# Side-chain swaps in a minibinder against a fibronectin type-III domain protein

The target was a fibronectin type-III domain-containing protein from Flavobacteriaceae.

Target sequence: MKRWILCLSLLCFSCDDITEVEDISEETLVVLAPVNDAVVITNNLTFTWEGVEAAETYHLQIATPNFASAVQIVKDTTLNTTSFATTLNNNSYQWRVRAEKSGYHTTYTTQNFRVEE

Starting minibinder: GPLDVEVTLKPGESKTVPVFDGKYRVTLSLIESEPKVAELKVKYERDGKEPVFQQRYRIGSPVLMDVENGLKLRISVESFNPKDKAVTLRVTQ

The two are predicted to dock like this:
Amino acid sequence: MKRWILCLSLLCFSCDDITEVEDISEETLVVLAPVNDAVVITNNLTFTWEGVEAAETYHLQIATPNFASAVQIVKDTTLNTTSFATTLNNNSYQWRVRAEKSGYHTTYTTQNFRVEE
Amino acid sequence: GPLDVEVTLKPGESKTVPVFDGKYRVTLSLIESEPKVAELKVKYERDGKEPVFQQRYRIGSPVLMDVENGLKLRISVESFNPKDKAVTLRVTQ
């Protein structure tokens, strides 16, 4: 009596449902406003950037006059939005923002601007 | 290709400018104007997204900059006309 073993070895298929964290470190974050060298003449500002698809949060900082020679870090905040509104005194500033996901992040995108109420 | 366009708006007016050979579009809206100030709302339709921002700018200030395939887009506030409160914006690429 010959027994047919219908043992079909399932081919090992690639698992398309991966729980790996997406590495966003090579993505570039695009800043929309204020752009470099903008002169904004109100103390109420909105900072706007384009979202990075996989991002969970954004880390935004504002320094006066700039980060390299900062007298003050005026804002240092983590956001889950693509805009941030705040009040700033008249001064020269530098701001930067990066996208973040699970320990990975983009480089900071950095702009200089001035406030002249 | 190259672009150098002036857009003149009175308060309450809007204009849409095609950029990057018509691949993207910028809608410029003048909300308010004063001799030294333009309040602008900008909608930038790019890459299937439409980011919107609104700020008050000094005359002469840049408003929007972008780069696509080595082409640089710049939009800036050029001038104010006191006769009709019109603001002229310059769009270059």
């Amino acid at each position: 009596m010959k027994r047919w073993i219908l043992c079909l070895s399932l081919l090992c298929f690639s698992c398309d449902d991966i729980t790996e964290v997406e590495d966003i470190s090579e993505e570039t974050l695009v800043v929309l406003a204020p752009v470099n060298d903008a002169v904004v003449i109100t103390n109420n500002l909105t900072f706007t950037w384009e979202g990075v698809e996989a991002a969970e949060t954004y880390h935004l900082q504002i320094a006066t006059p700039n980060f390299a020679s900062a007298v003050q870090i005026v804002k240092d905040t983590t956001l889950n939005t693509t805009s941030f509104a705040t009040t700033l005194n008249n001064n020269s500033y530098q701001w930067r923002v990066r996208a973040e996901k699970s320990g990975y992040h983009t480089t900071y995108t950095t702009q200089n601007f001035r406030v002249e109420e | 290709g190259p672009l150098d366009v002036e857009v003149t708006l009175k308060p309450g007016e809007s204009k849409t400018v095609p950029v990057f050979d018509g691949k993207y579009r910028v809608t410029l809206s003048l909300i308010e104007s004063e001799p030294k100030v333009a309040e602008l709302k900008v909608k930038y339709e790019r890459d299937g997204k439409e980011p919107v921002f609104q700020q008050r700018y000094r005359i002469g200030s840049p408003v929007l900059m972008d780069v696509e395939n080595g082409l640089k887009l710049r939009i800036s506030v050029e001038s104010f006309n006191p006769k009709d409160k019109a603001v002229t914006l310059r769009v270059t690429q």

All structures and effects on binding here were computed rather than measured, and reflect how a structure prediction model judged each interface.

## 1. P62H

The first design carried P62H and was less likely to bind, by the model, than the starting sequence. The swap replaced a rigid proline in a binder loop with a larger, polar histidine. Neither sequence could be placed reliably on the target, so there were no trustworthy contacts to explain the difference. The starting sequence remained the parent, the best design so far and the basis for the next swaps.

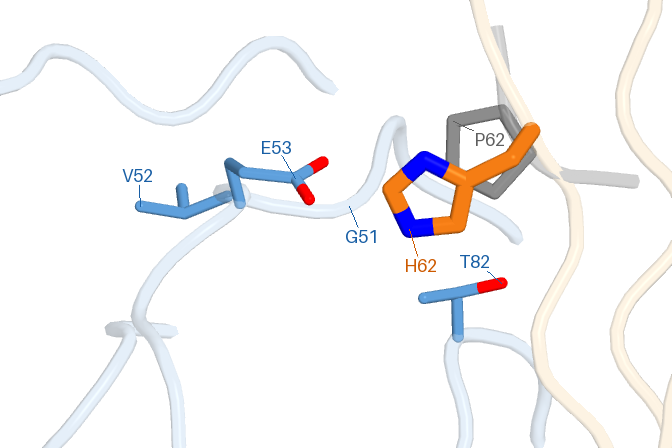
P62H, with the old binder laid onto the new pose, showing the old side chain in gray, the new one in orange and the target's Gly51, Val52, Glu53 and Thr82 in blue. Here and below, any dashes link polar atoms that lie close in one sampled model; a bond that most other predictions lack is treated as absent in the text.

## 2. P51K/M65E

P51K/M65E was predicted to boost binding greatly. Where the parent had no well-defined position on the target, this design docked. The binder's new Lys51, in strand 5, lay against the target's Leu32 and Thr48 and made hydrogen bonds to Thr82 and the backbone of Trp49. In strand 6, the binder's Glu65 rested on target Val35.

Lysine plausibly suited this spot because its hydrocarbon stem can cover nonpolar surface while its amino group reaches polar partners. Removing proline also restored a backbone NH, which may have helped the strand. The swaps arrived together, so neither could be credited alone. Both were carried forward in the new parent.

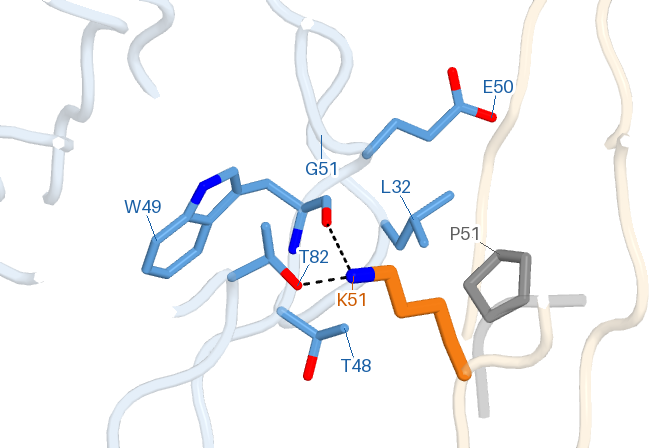
P51K with the target's Leu32, Thr48, Trp49, Glu50, Gly51 and Thr82.

## 3. Y57W/E65I

With Y57W/E65I, predicted affinity was much lower. In the parent, Tyr57 of binder strand 5 leaned on the target's Val40, and Glu65 on its Val35. After the swaps, the model could no longer settle on a binding mode. Tryptophan may have been too bulky, or branched isoleucine a poor substitute for flexible glutamate, but the two effects could not be separated. Offering more hydrophobic surface to these valines was not enough, and the parent was kept.

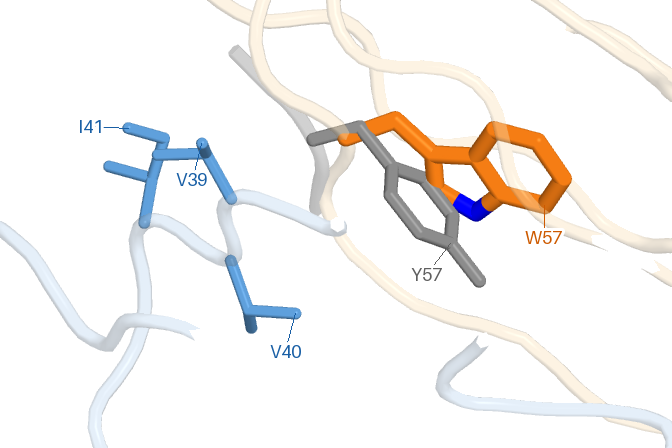
Y57W, with the variant laid onto the earlier design's pose, beside the target's Val39, Val40 and Ile41.

## 4. P62L

The calculation strongly disfavored P62L. In the docked parent, the binder's Pro62 nestled against Val35, Asp37 and Ala38 of a target loop, whereas the leucine design had no dependable placement. Leucine is also nonpolar, so the loss suggested that shape mattered here. Proline presents a compact ring and restricts its own backbone, which may have held the binder loop in a conformation that matched the target. The swap was dropped.

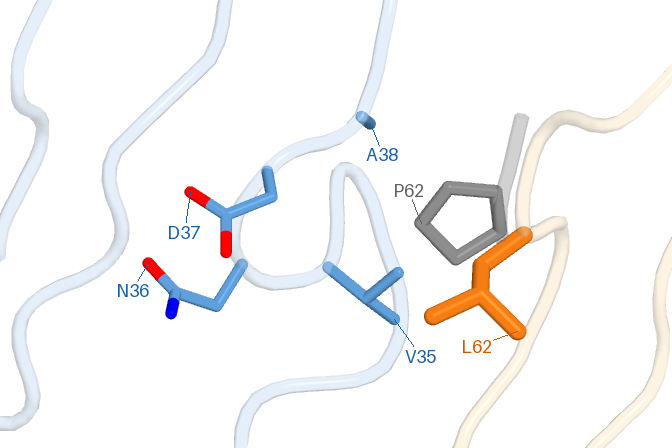
P62L next to the target's Val35, Asn36, Asp37 and Ala38.

## 5. L64E

L64E was expected to reduce affinity sharply. Leu64, in binder strand 6, only grazed the target's Leu32 and Val35, yet with glutamate there the docking became uncertain. A carboxylate beside these nonpolar side chains would give up some of its water without gaining a partner, and the target is acidic overall. Either could have contributed, as could an effect on the binder's own fold. The parent kept its leucine.

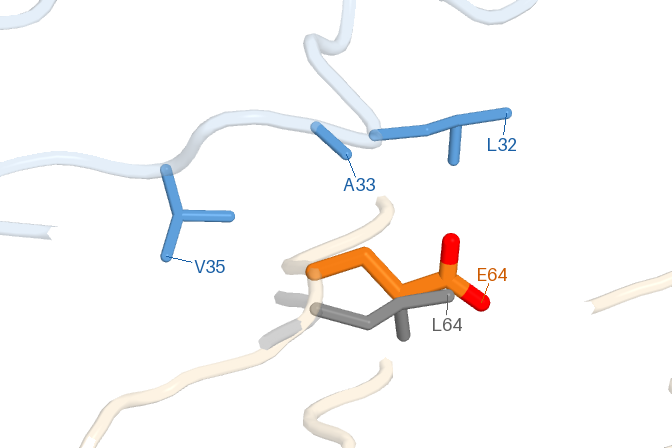
L64E near the target's Leu32, Ala33 and Val35.

## 6. R58K/P62K

The R58K/P62K design was less likely to bind than the parent, by the model. In binder strand 5, Lys58 reproduced what arginine had done: a main-chain hydrogen bond with target Val39, contact with Val39 and Ile41, and a salt bridge to Glu116. It also sat similarly close to the like charge of target Arg114.

The visible loss was in the binder loop, where Lys62 still reached target Val35 but gave up proline's contacts with Asp37 and Ala38. The binder's Leu64 settled more firmly against target Leu32. The contacts pointed to position 62 as the likelier cause of the decline, although the pair of swaps could not prove it. Neither was retained.

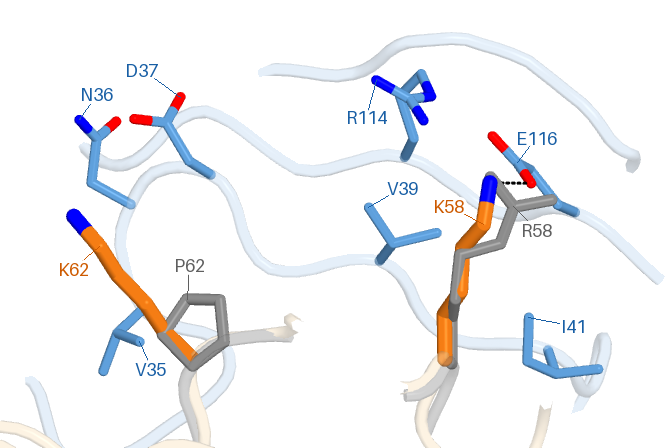
R58K/P62K with the target's Val35, Asn36, Asp37, Val39, Ile41, Arg114 and Glu116.

## 7. P62A

P62A was predicted to diminish binding severely. The proline's contacts with target Val35, Asp37 and Ala38 gave way to a complex that the model could not define. Alanine is too small for crowding to be a likely explanation. Taken with the leucine and lysine designs, this suggested that the ring's fit and its restraint on the binder loop were what counted. Pro62 stayed in the parent.

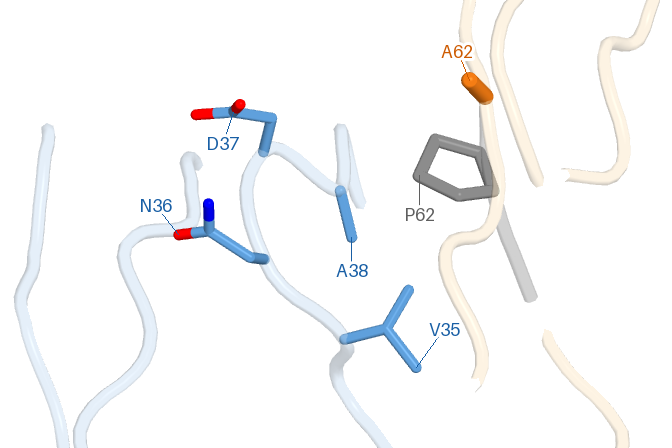
P62A beside the target's Val35, Asn36, Asp37 and Ala38.

## 8. Y44S

Predicted affinity was lower for Y44S. Tyr44 reached from binder strand 4 to the target's Leu32, while the much shorter serine made no consistent contact with the target. Two other contacts also disappeared, binder Tyr57 with target Val40 and binder Asp66 with target Leu32. The aromatic ring may therefore have supported the surrounding binding face as well as touching the target itself. The swap was set aside.

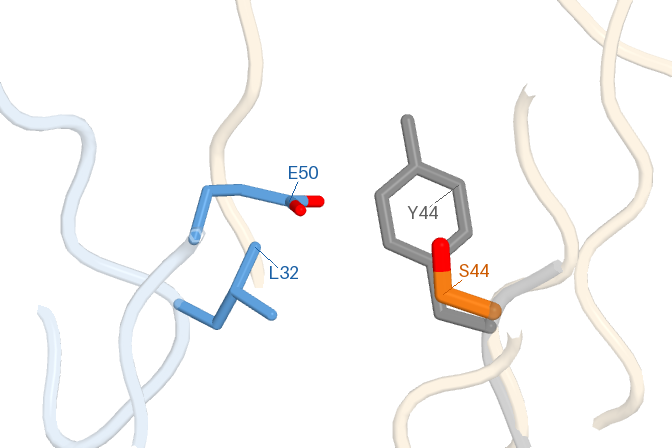
Y44S with the target's Leu32 and Glu50.

## 9. F53L

F53L was strongly favored by the calculation. Phe53, in binder strand 5, had rested on the target's Ala33, and leucine only brushed Ala33 and Thr48. The new contacts appeared elsewhere: the binder's Lys51 added a hydrogen bond to target Thr48, and its Leu64 closed onto target Leu32.

The leucine's own contacts did not explain so large an improvement. One reading was that the phenyl ring had propped the surfaces apart, and a smaller hydrophobic side chain let its neighbors seat better. This design became the parent.

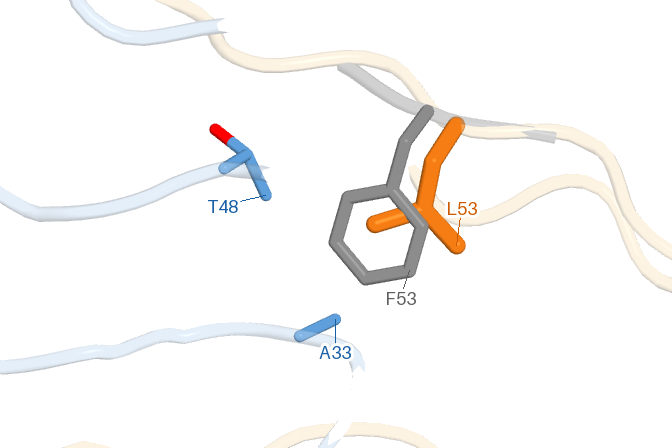
F53L next to the target's Ala33 and Thr48.

## 10. D66E

The D66E design was far less likely to bind, by the model. Asp66, in binder strand 6, lay against the target's Leu32 and close to the like charge of its Glu50. With glutamate, no reliable complex emerged. The swap kept the charge and added just one methylene, which may have pushed the carboxylate nearer Glu50 or spoiled a close fit against Leu32. The parent was unchanged.

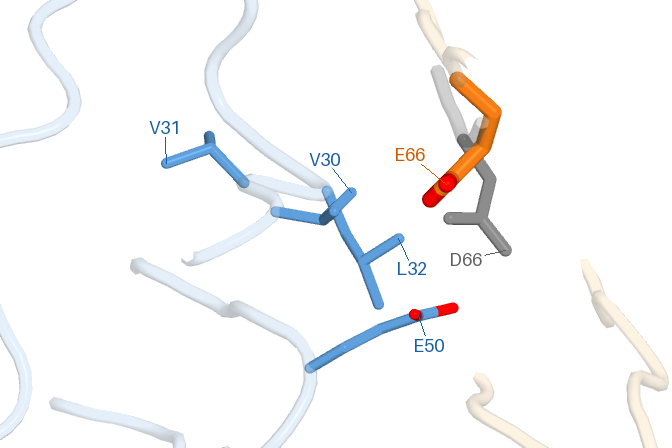
D66E among the target's Val30, Val31, Leu32 and Glu50.

## 11. L64F

L64F was expected to enhance affinity. Like the leucine before it, the binder's Phe64 lay on target Leu32, and farther along strand 6, Val67 picked up a contact with target Val30. In exchange, binder Tyr44 lost touch with Leu32 and binder Lys51 lost its hydrogen bond to target Thr48.

The broader ring probably covered Leu32 more effectively and shifted the strand slightly. A preference for nonpolar bulk here also agreed with the earlier result for glutamate. Phe64 was carried forward into the new parent.

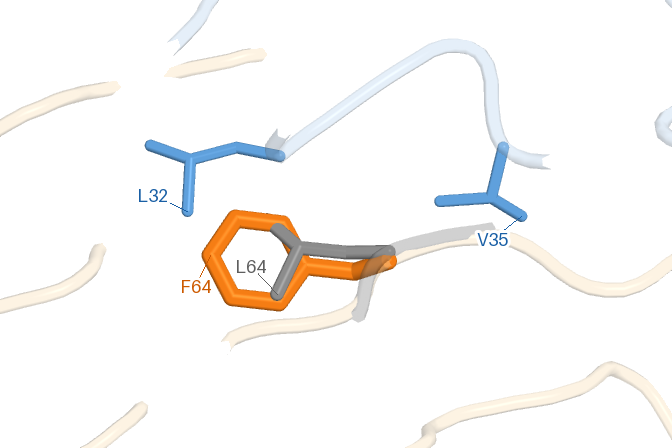
L64F with the target's Leu32 and Val35.

## 12. R58F/V63L

R58F/V63L gave a much lower predicted affinity. The binder's Phe58 preserved the main-chain hydrogen bond to target Val39 and the contacts with Val39 and Ile41, but it could not form arginine's salt bridge to Glu116. Leu63, in binder strand 6, skimmed the target's Leu32, Ala33 and Val35 just as valine had. Meanwhile, binder Gln55 lost both its contact with target Val40 and its hydrogen bond to the backbone of Asn44.

The missing salt bridge was a plausible cause, since lysine at position 58 had kept it and accompanied a milder decline. An indirect effect of V63L remained possible, and both swaps were discarded.

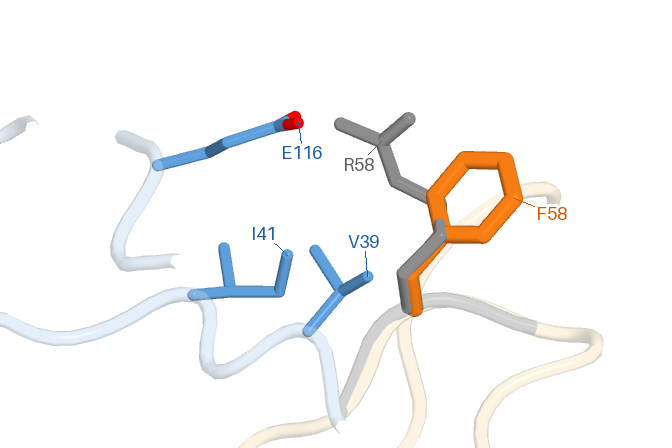
R58F beside the target's Val39, Ile41 and Glu116.

## 13. R56Y/D66E

The calculation heavily disfavored R56Y/D66E. In the parent, Arg56 of binder strand 5 lay against target Ile41 and was hydrogen-bonded to its backbone, including a link between the two main chains. The binder's Asp66 contacted target Leu32 and Glu50. The variant had no credible docked position. Because D66E alone had done the same to an earlier parent, it could account for the whole result, which said little about tyrosine at position 56. The parent stood.

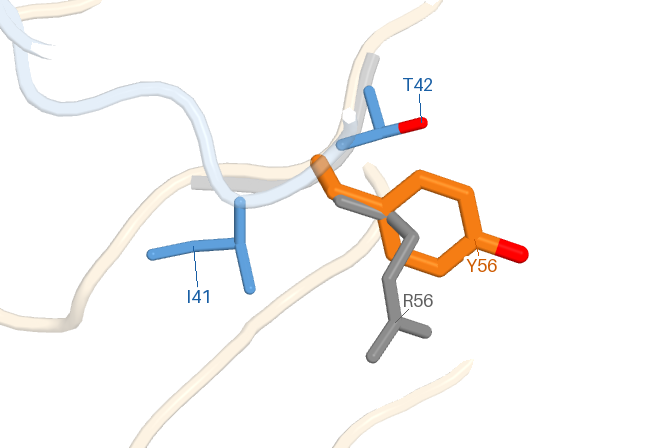
R56Y with the target's Ile41 and Thr42.

## 14. P62E

For P62E, the model predicted greatly diminished binding. The binder's Pro62 had still been tucked against target Val35, Asp37 and Ala38, and with glutamate the binder's placement became unreliable. Repulsion from Asp37 may have added to the damage. However, uncharged replacements had fared badly too, so losing the proline ring was the more general explanation. The swap was not kept.

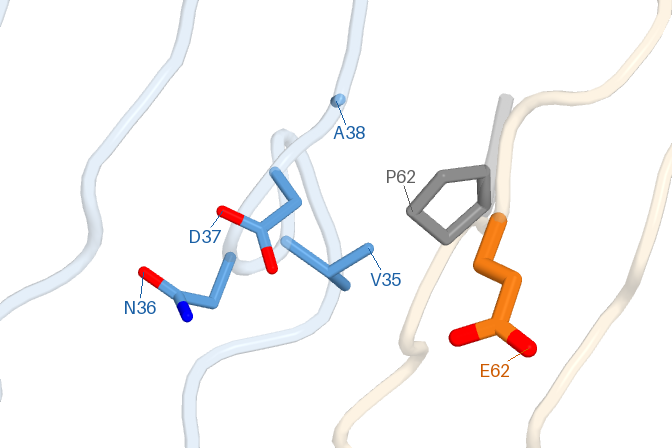
P62E, with the variant laid onto the earlier design's pose, near the target's Val35, Asn36, Asp37 and Ala38.

## 15. R56V/S61F

R56V/S61F was expected to reduce affinity drastically. It altered two binder residues that held the target's backbone: Arg56 at Ile41, and Ser61, a loop residue that touched Val39 and hydrogen-bonded to its main chain. The model found no convincing arrangement for the new complex.

Valine and phenylalanine can still make main-chain hydrogen bonds, but neither side chain can donate one, and phenylalanine needs far more room than serine. Either swap might have disturbed the pairing with this target segment, and the parent kept both original residues.

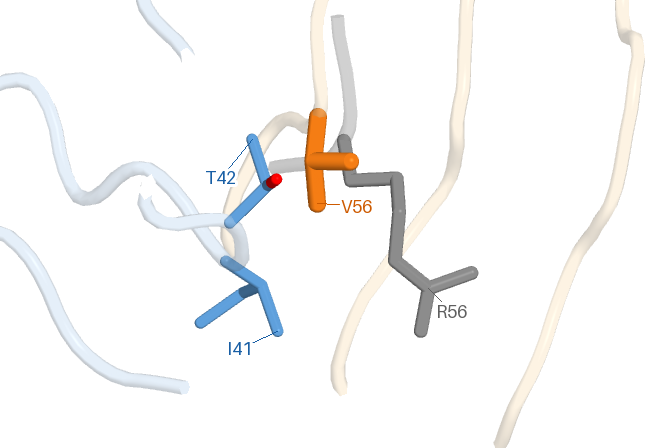
R56V, with the variant laid onto the earlier design's pose, beside the target's Ile41 and Thr42.

## 16. F64V

With F64V, the binder was much less likely to bind, by the model. Phe64 had sat firmly on target Leu32, whereas valine only just reached Leu32 and Val35. The binder's Tyr44 regained its contact with Leu32, but Gln55 lost its hold on target Val40 and the Asn44 backbone, and Asp66 lost contact with target Glu50.

Valine was probably too short to fill the space. Across the designs, position 64 appeared to need both nonpolar character and reach, with phenylalanine ahead of leucine, and valine and glutamate faring poorly. The swap was dropped.

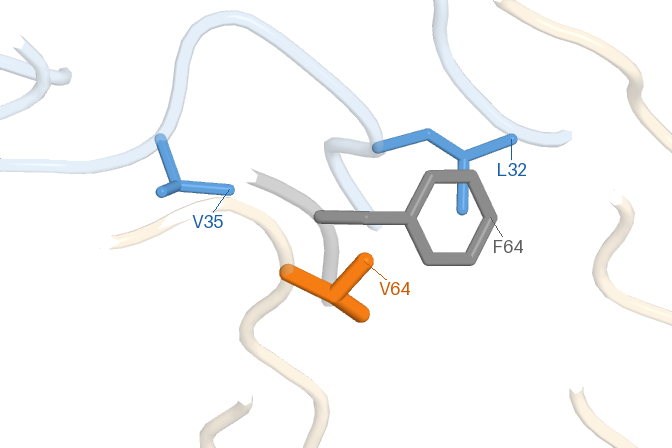
F64V with the target's Leu32 and Val35.

## The best design

The best design overall was design 11, which carried P51K/F53L/L64F/M65E relative to the start. Its predicted affinity was far higher than the starting sequence's, and the model placed it on the target with confidence.

Final minibinder: GPLDVEVTLKPGESKTVPVFDGKYRVTLSLIESEPKVAELKVKYERDGKEKVLQQRYRIGSPVFEDVENGLKLRISVESFNPKDKAVTLRVTQ

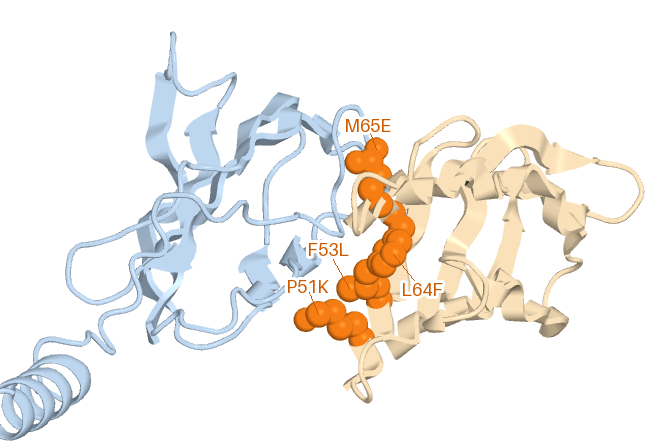
The whole final complex, with the target in pale blue, the binder in pale orange and the side chains that differ from the start as orange spheres.

## What this target wants from a binder

The predictions favored a binder that gripped exposed target backbone while covering the hydrophobic side chains beside it. Binder Arg56, Arg58 and Ser61 hydrogen-bonded to the main chain at target Ile41 and Val39, Gln55 to that of Asn44, and Glu65 to that of Leu32. Binder Tyr57 and Gln55 covered target Val40, and binder Val37 met Ile41.

Around target Leu32, the calculation preferred carefully sized side chains on the binder: a large nonpolar ring at 64, leucine over phenylalanine at 53, aspartate over glutamate at 66 and, on an earlier parent, tyrosine over serine at 44. Binder Val67 extended this patch to target Val30. Against the target's Val35, Asp37 and Ala38, nothing tried at position 62 matched proline.

The best model also placed long, basic side chains near polar partners. Binder Lys51 reached target Thr82 and the Trp49 backbone, Arg58 paired with target Glu116, and Arg46 with target Glu50. These roles rested on modelled contacts and paired swaps, and Arg46 was never varied.

The predictions argued most clearly against replacing the binder's Pro62, shrinking position 64 or making it acidic, and lengthening the acid at 66. Less certainly, they disfavored trading the binder's polar residues at 56, 58, 61 and 65 for hydrophobic ones.